# A nanobody against a NIPSNAP domain-containing protein from Tumebacillus

An arginine set among acidic residues marked the site on the target, a NIPSNAP domain-containing protein from Tumebacillus. Beyond this charged stretch of helix lay a patch rich in leucine. The binder was a 124-residue nanobody (VHH). Every structure and every effect on binding described here came from computation, not from experiment.

Target sequence: MAVRGFFEYRIEDGKREDYIQLIAKLRAKRTQAGLENYSVSESIDQKNLVVETFLAPSMEEYRDVEAKLLKDPETVELLQTLDTYIVGGLARKRSGFLPN

Starting nanobody: ELQLVESGGGLVQAGGSLTVSCAASGRDFITYTMGWSRQAPGKERELVAGIDVFGKADYADSVKGRFTISRDNAKNTLYLQMNSLKPEDTAMYYCAAGESYGFSSLSGPDFAYWGQGTQVTVSG

Residues were numbered sequentially along each chain, not by an antibody scheme. At the start, the binder's CDR1 lay along the target helix bearing R63, CDR2 reached the leucines, and CDR3 touched both areas. Each mutant was built on the current lead, the best design up to that point, and compared with it.

## CDR3 and the tip of CDR2

G102T replaced a CDR3 glycine that only grazed target L90 and A91. Applied to the starting binder, it yielded a tighter predicted binder and became the current lead. The threonine rested against L90, probably supplying contact surface that glycine, with no side chain, could not.

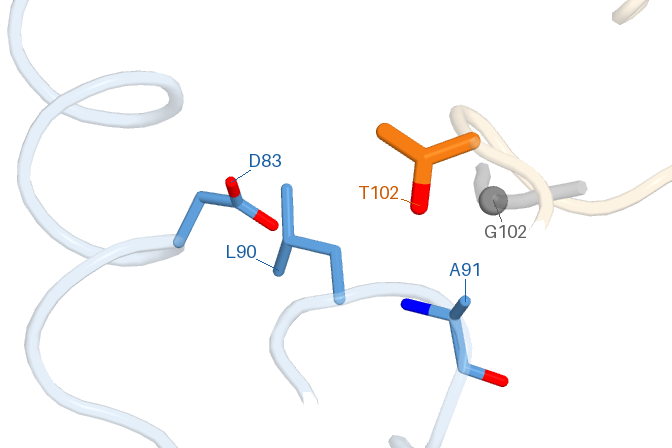
G102T beside target D83, L90 and A91, with the old side chain in gray, the new one in orange and target residues in blue. Dashes in these pictures mark polar contacts in a single prediction; a bond that most other predictions lack is treated as absent in the text.

V53I/Y101F altered two binder residues that touched target L70. Y101, in CDR3, also contacted target L79 and hydrogen-bonded to E66. As a result of the pair, predicted affinity decreased sharply. No reliable binding pose emerged. Phenylalanine lacks the hydroxyl needed for that hydrogen bond, but the extra bulk at position 53 in CDR2 could also have been responsible.

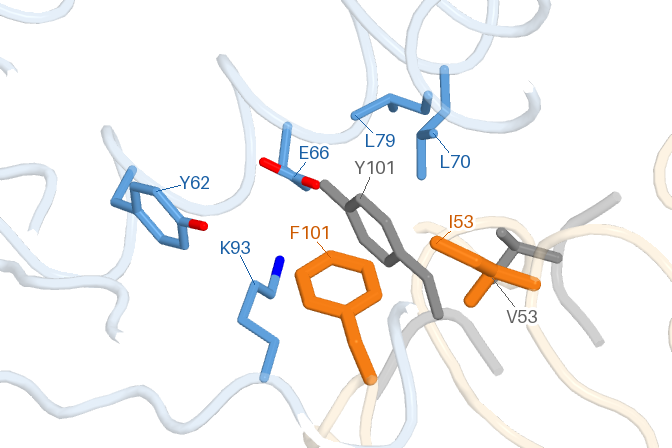
Y101F and V53I with target Y62, E66, L70, L79 and K93.

T33N/Y101F paired the same tyrosine substitution with one at binder T33, a CDR1 residue without lasting target contact. This mutant was likely a far poorer binder than the current lead. The pose shifted, placing F101 against target M59, Y62 and F97. Binder S100 now hydrogen-bonded to target E66, while binder Y32 lost its bond to R63 and T102 left L90. Two poor results sharing Y101F suggested that the hydroxyl helped position the loop, though neither isolated it.

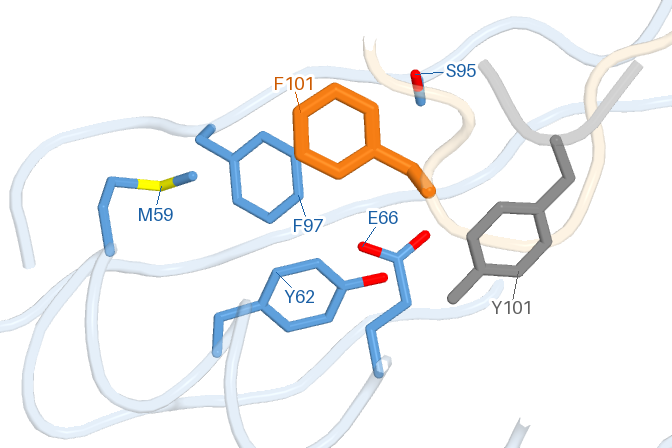
Y101F with target M59, Y62, E66, S95 and F97, the old binder overlaid on the new pose.

## CDR1 and the residues around target L70

D28E/V53L lengthened two binder side chains. D28 had touched target R63 and A67, close to the like-charged D64, and V53 had touched L70. In terms of predicted binding, the pair was a large step backward from the current lead. The complex could not be modelled with confidence, so no contacts were available to explain why such conservative substitutions cost so much.

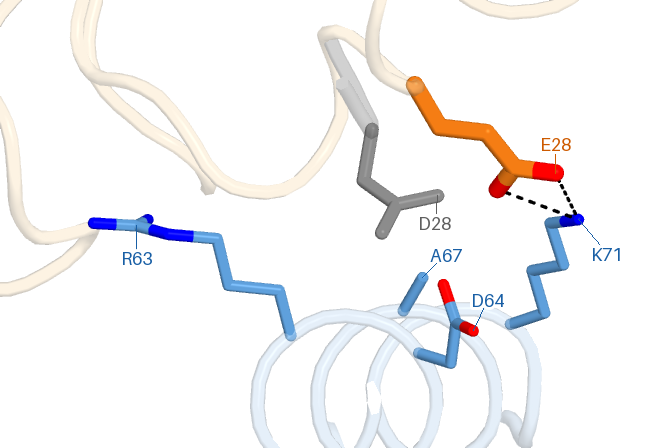
D28E with target R63, D64, A67 and K71.

D28V/Y101H removed the same aspartate's charge and replaced the tyrosine bonded to target E66. The complex was predicted to bind much less tightly than that of the current lead. Again the pose was uncertain. Histidine is shorter and more polar than tyrosine and may have served neither E66 nor the nearby leucines, although D28V could have contributed.

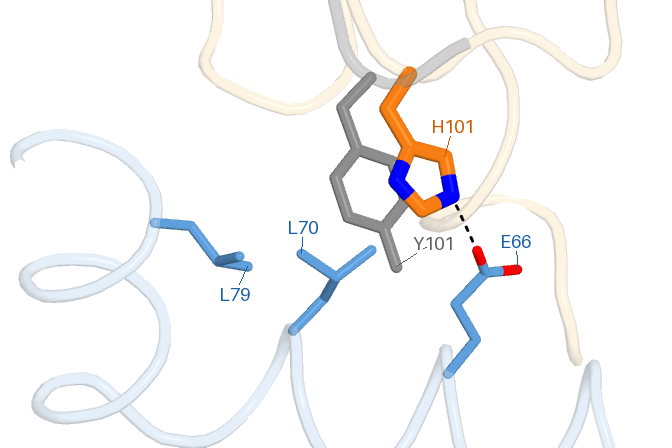
Y101H with target E66, L70 and L79.

## The CDR3 edge and CDR1 position 28

T102I exchanged the binder threonine resting on target L90 for a larger, wholly nonpolar residue. With this substitution, binding was likely to be poorer. I102 contacted target K93 instead, and binder D28 came against target D64. Since threonine outranked both glycine and isoleucine, the position appeared to suit a small side chain, perhaps specifically one with a hydroxyl.

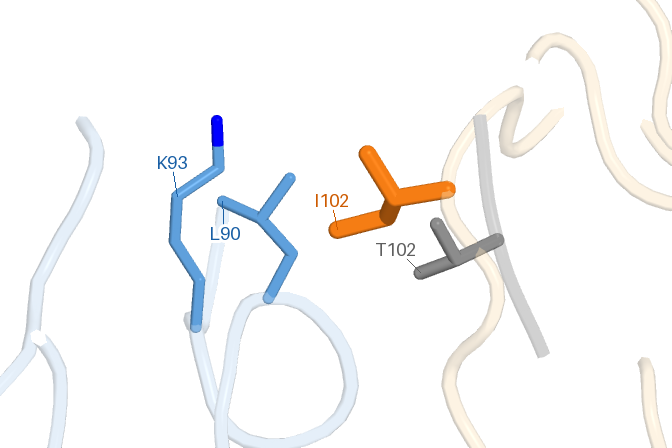
T102I with target L90 and K93, the old binder overlaid on the new pose.

F103L/S105G changed two peripheral CDR3 residues: F103 brushed target A91, and S105 made no persistent contact. The pair yielded a binder predicted to be about equivalent to the current lead, and was not carried forward. Neither new residue engaged the target, consistent with these side chains contributing little directly.

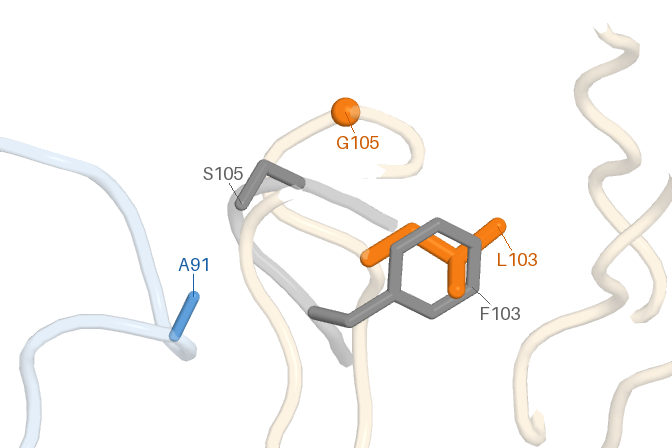
F103L and S105G with target A91.

D28E/S104R revisited the binder aspartate near target D64 and replaced a CDR3 serine that skimmed target A91. As a result, computed affinity increased, and this mutant became the current lead. E28 kept contact with target A67 and formed a salt bridge with K71, while R104 lay against target G88. Binder R27 lost its salt bridge to D64 and moved against R63, and binder V53 left L70.

Glutamate's extra methylene plausibly carried the charge from a repelling neighbor to an attracting one, but the gain could not be divided between the substitutions. The result also made V53L the likelier cause of the earlier D28E/V53L loss.

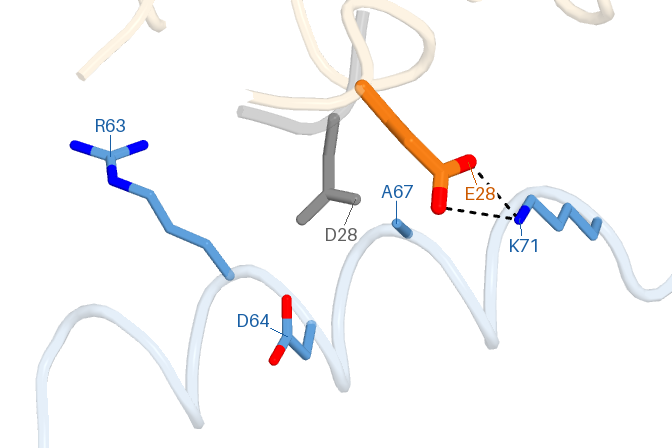
D28E with target R63, D64, A67 and K71.

## The hydrophobic patch and the charges of CDR1

F54H/F103N made two binder phenylalanines polar. F54, in CDR2, sat among target V76, L79, Q80 and L90, whereas F103 hardly reached A91. The mutant was likely a much poorer binder than the current lead. It gave no trustworthy pose. Given how much more F54 touched, placing histidine in that largely nonpolar patch was the more plausible cause.

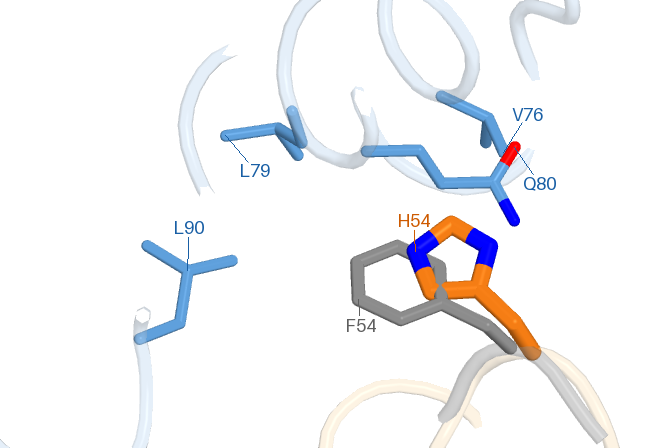
F54H with target V76, L79, Q80 and L90, the mutant overlaid on the earlier design's pose.

E28R reversed the charge of the binder residue that touched target A67 and paired with K71. For modelled binding, this was a long step backward. R28 turned to the target's acidic residues, forming salt bridges with E60 and D64, hydrogen-bonding to the E60 backbone and touching R63. Binder R27 also regained D64. These new pairings evidently did not compensate, which suggested that an acid directed at K71 was worth more than another base near E60 and D64.

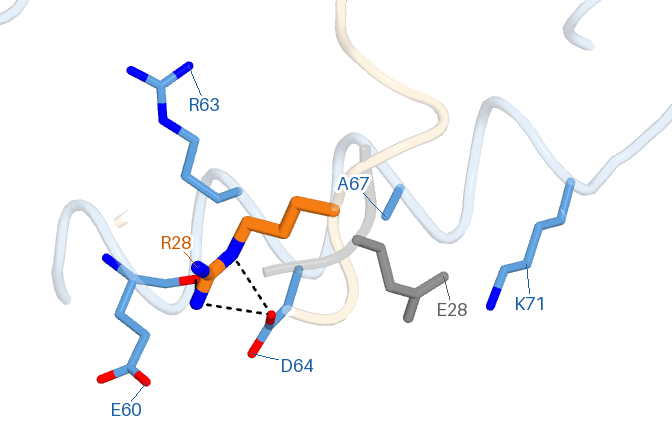
E28R with target E60, R63, D64, A67 and K71.

R27N/F54W replaced the binder arginine that paired with target E60 and leaned on R63, and enlarged the ring in the hydrophobic patch. The resulting complex was predicted to bind less tightly than that of the current lead. N27 scarcely reached R63, and W54 kept target V76, Q80 and L90 but not L79. Binder E28 lost its K71 salt bridge, and R104 left G88. Either the missing charge or a poorer fit of the larger ring could have been responsible.

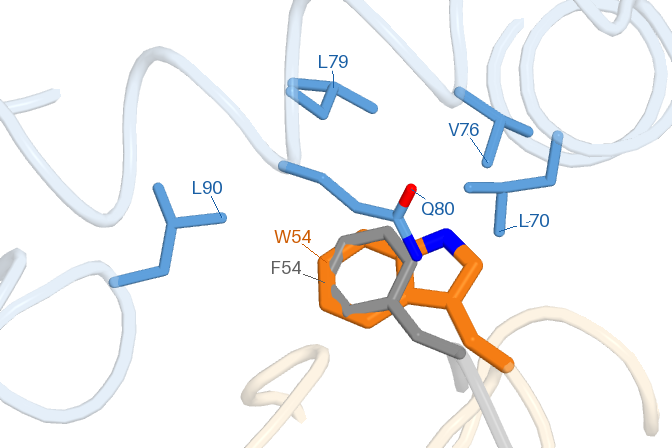
F54W with target L70, V76, L79, Q80 and L90.

## Facing target R63 and E66

T31K/Y113E introduced two charges into the binder. T31 in CDR1 had nestled against target E66, A67 and L70, while Y113 in CDR3 had only brushed R63. The pair yielded a far looser predicted binder. K31 formed a salt bridge with E66 but sat near the positive R63, and E113 made no stable contact. Binder I30 lost A67 and K71, and E28 lost its salt bridge, although V53 and T102 gained contacts. A long, charged residue at position 31 may have disturbed the seating of CDR1.

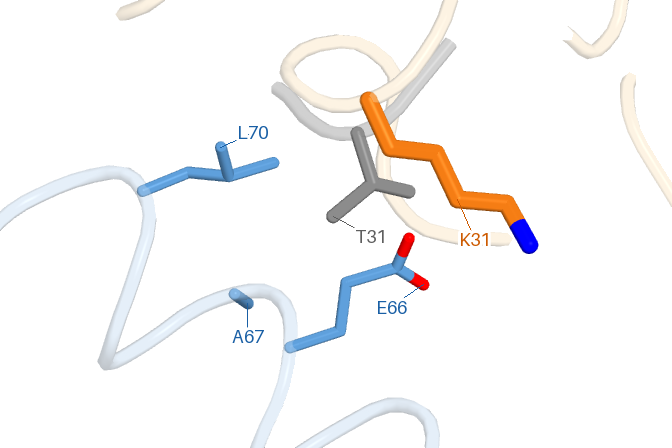
T31K with target E66, A67 and L70.

E99K/F103M reversed the CDR3 charge paired with target R63 and replaced the phenylalanine at the edge of A91. As a result, predicted affinity decreased. K99 found a salt bridge with target E66 but now faced R63 with a like charge, and M103 had no lasting contact. CDR1 contacts also rearranged, with binder E28 losing K71. Turning attraction to R63 into repulsion was the likeliest cost.

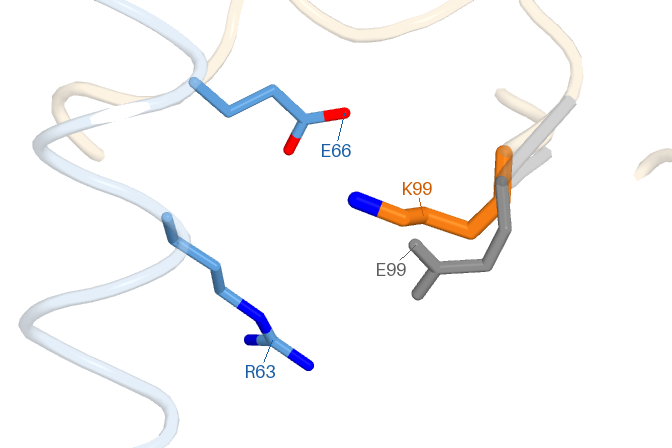
E99K with target R63 and E66.

T31V/R104K made conservative substitutions at the binder threonine against target E66, A67 and L70 and at the arginine against G88. The mutant was likely on par with the current lead, which was retained. Both new residues kept the same contacts. Valine has nearly the shape of threonine, so compactness seemed to matter more than the hydroxyl at position 31, in keeping with the lysine result.

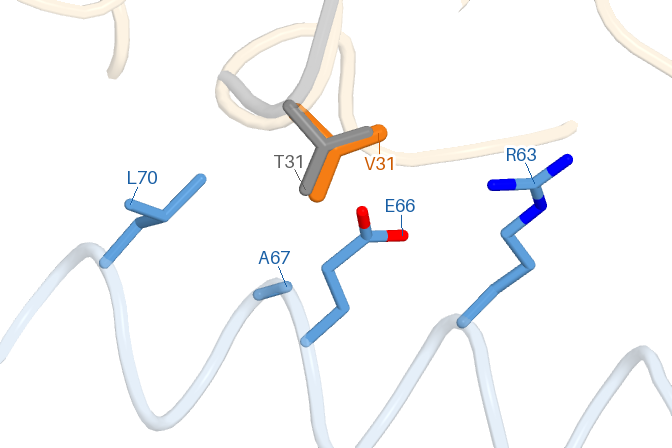
T31V with target R63, E66, A67 and L70.

## Within the CDR1 and CDR3 loops

F29I/G108D changed one residue in CDR1 and one in CDR3, neither in sustained contact with the target. In terms of predicted binding, the pair was an improvement, and it became the current lead. The new residues also stayed off the target, while binder T102 exchanged a packing contact with target A91 for a hydrogen bond to its backbone. Direct contacts at the substituted positions did not explain the gain; an effect on loop conformation was possible.

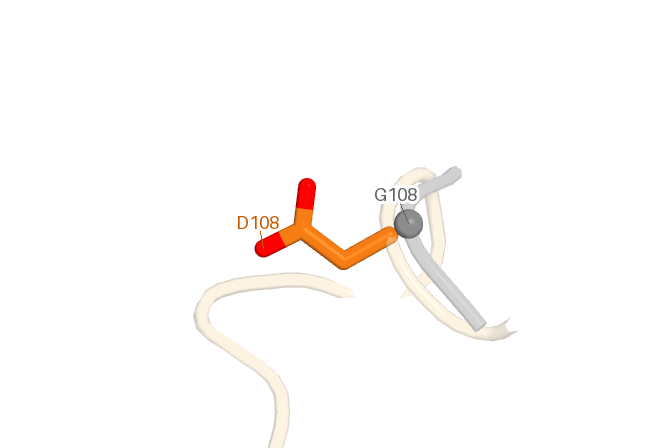
G108D, with no target residue near enough to be drawn.

I30T/E99W replaced a binder isoleucine lying across target A67, L70 and K71, along with the glutamate paired with R63. The complex was expected to bind far less tightly than that of the current lead. T30 only grazed A67 and L70, and W99 lay against target M59 and R63 without a complementary charge. The hydrogen bonds from binder Y32 and T102 disappeared. Reduced nonpolar contact and the missing salt bridge may both have mattered, despite some contacts gained elsewhere.

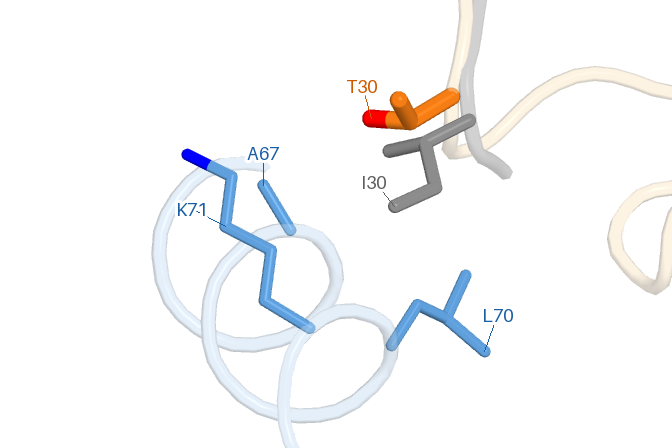
I30T with target A67, L70 and K71.

## The aromatic ring of CDR2

F54Y added a hydroxyl to the binder ring seated among target V76, L79, Q80 and L90. With this substitution alone, binding was likely to be far poorer. Y54 kept L79 and L90 but traded V76 and Q80 for L70. Binder T31 lost L70, and Y32 and T102 lost their hydrogen bonds. The patch probably could not accommodate a polar tip, so the ring moved and unsettled the other loops.

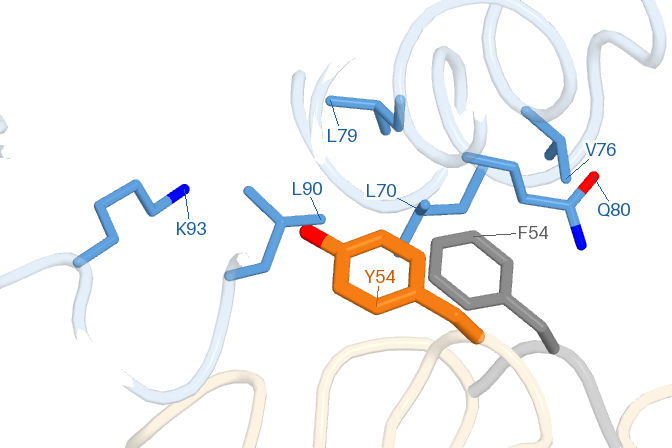
F54Y with target L70, V76, L79, Q80, L90 and K93.

F54Y/F103N combined that substitution with a polar replacement for the binder phenylalanine that skimmed target A91. It yielded a much looser predicted binder than the current lead. Y54 again contacted target L70, L79 and L90, and N103 did not engage the target. The pose shifted, and binder Y101 lost its hold on E66 while gaining target F97. F54Y had sufficed for a large loss, so the share of F103N remained unclear.

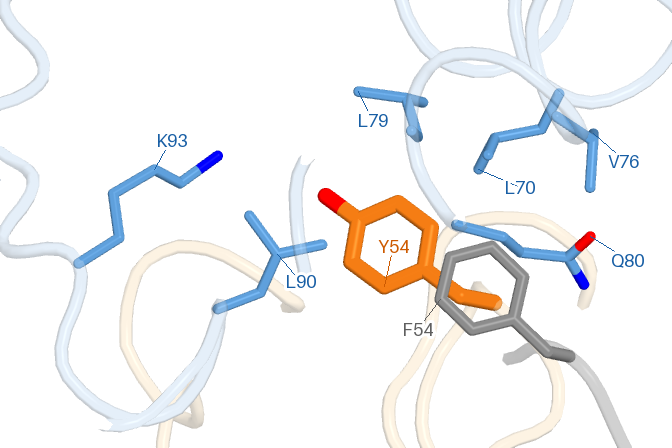
F54Y in the double mutant, with target L70, V76, L79, Q80, L90 and K93.

## The whole interface

The best design overall was the F29I/G108D mutant, which carried D28E/F29I/G102T/S104R/G108D relative to the start. It was predicted to bind far better than the starting nanobody, and its interface was modelled with confidence.

Final nanobody: ELQLVESGGGLVQAGGSLTVSCAASGREIITYTMGWSRQAPGKERELVAGIDVFGKADYADSVKGRFTISRDNAKNTLYLQMNSLKPEDTAMYYCAAGESYTFRSLSDPDFAYWGQGTQVTVSG

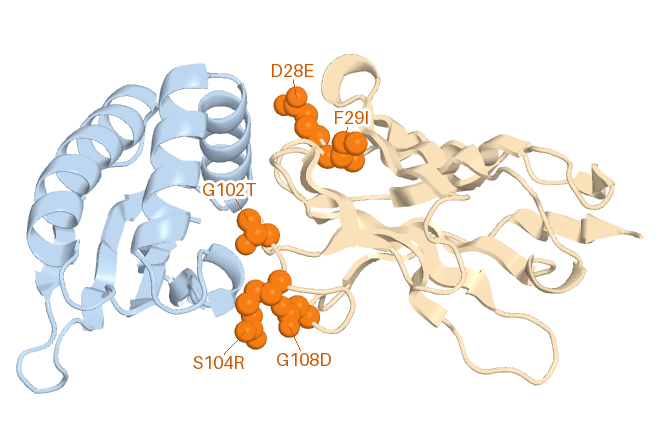
The whole final complex, with the target in pale blue, the binder in pale orange and side chains differing from the start as orange spheres.

Against this target, the predictions favored two distinct aromatic residues on the binder: phenylalanine at 54 for the patch formed by target V76, L79, Q80 and L90, and tyrosine at 101 to touch L70 and hydrogen-bond to E66. They favored glutamates at binder positions 28 and 99, facing target K71 and R63, with binder Y32 also bonding to R63. Along that helix, they favored a nonpolar isoleucine at binder position 30 and a compact threonine or valine at 31. Threonine suited position 102, beside target L90 and A91, while 103 to 105 tolerated some variation, including either arginine or lysine at 104. Binder I29 and D108 were favored as a pair, without direct contact.

The predictions disfavored tyrosine at 54, arginine at 28 and isoleucine at 102, each tested alone. Paired substitutions argued less directly against other rings at 54 or 101, larger residues at 53, lysine at 31 and removal of the acid at 99. New salt bridges to the target's acidic residues did not improve predicted binding in any mutant that also lost the pairing with K71.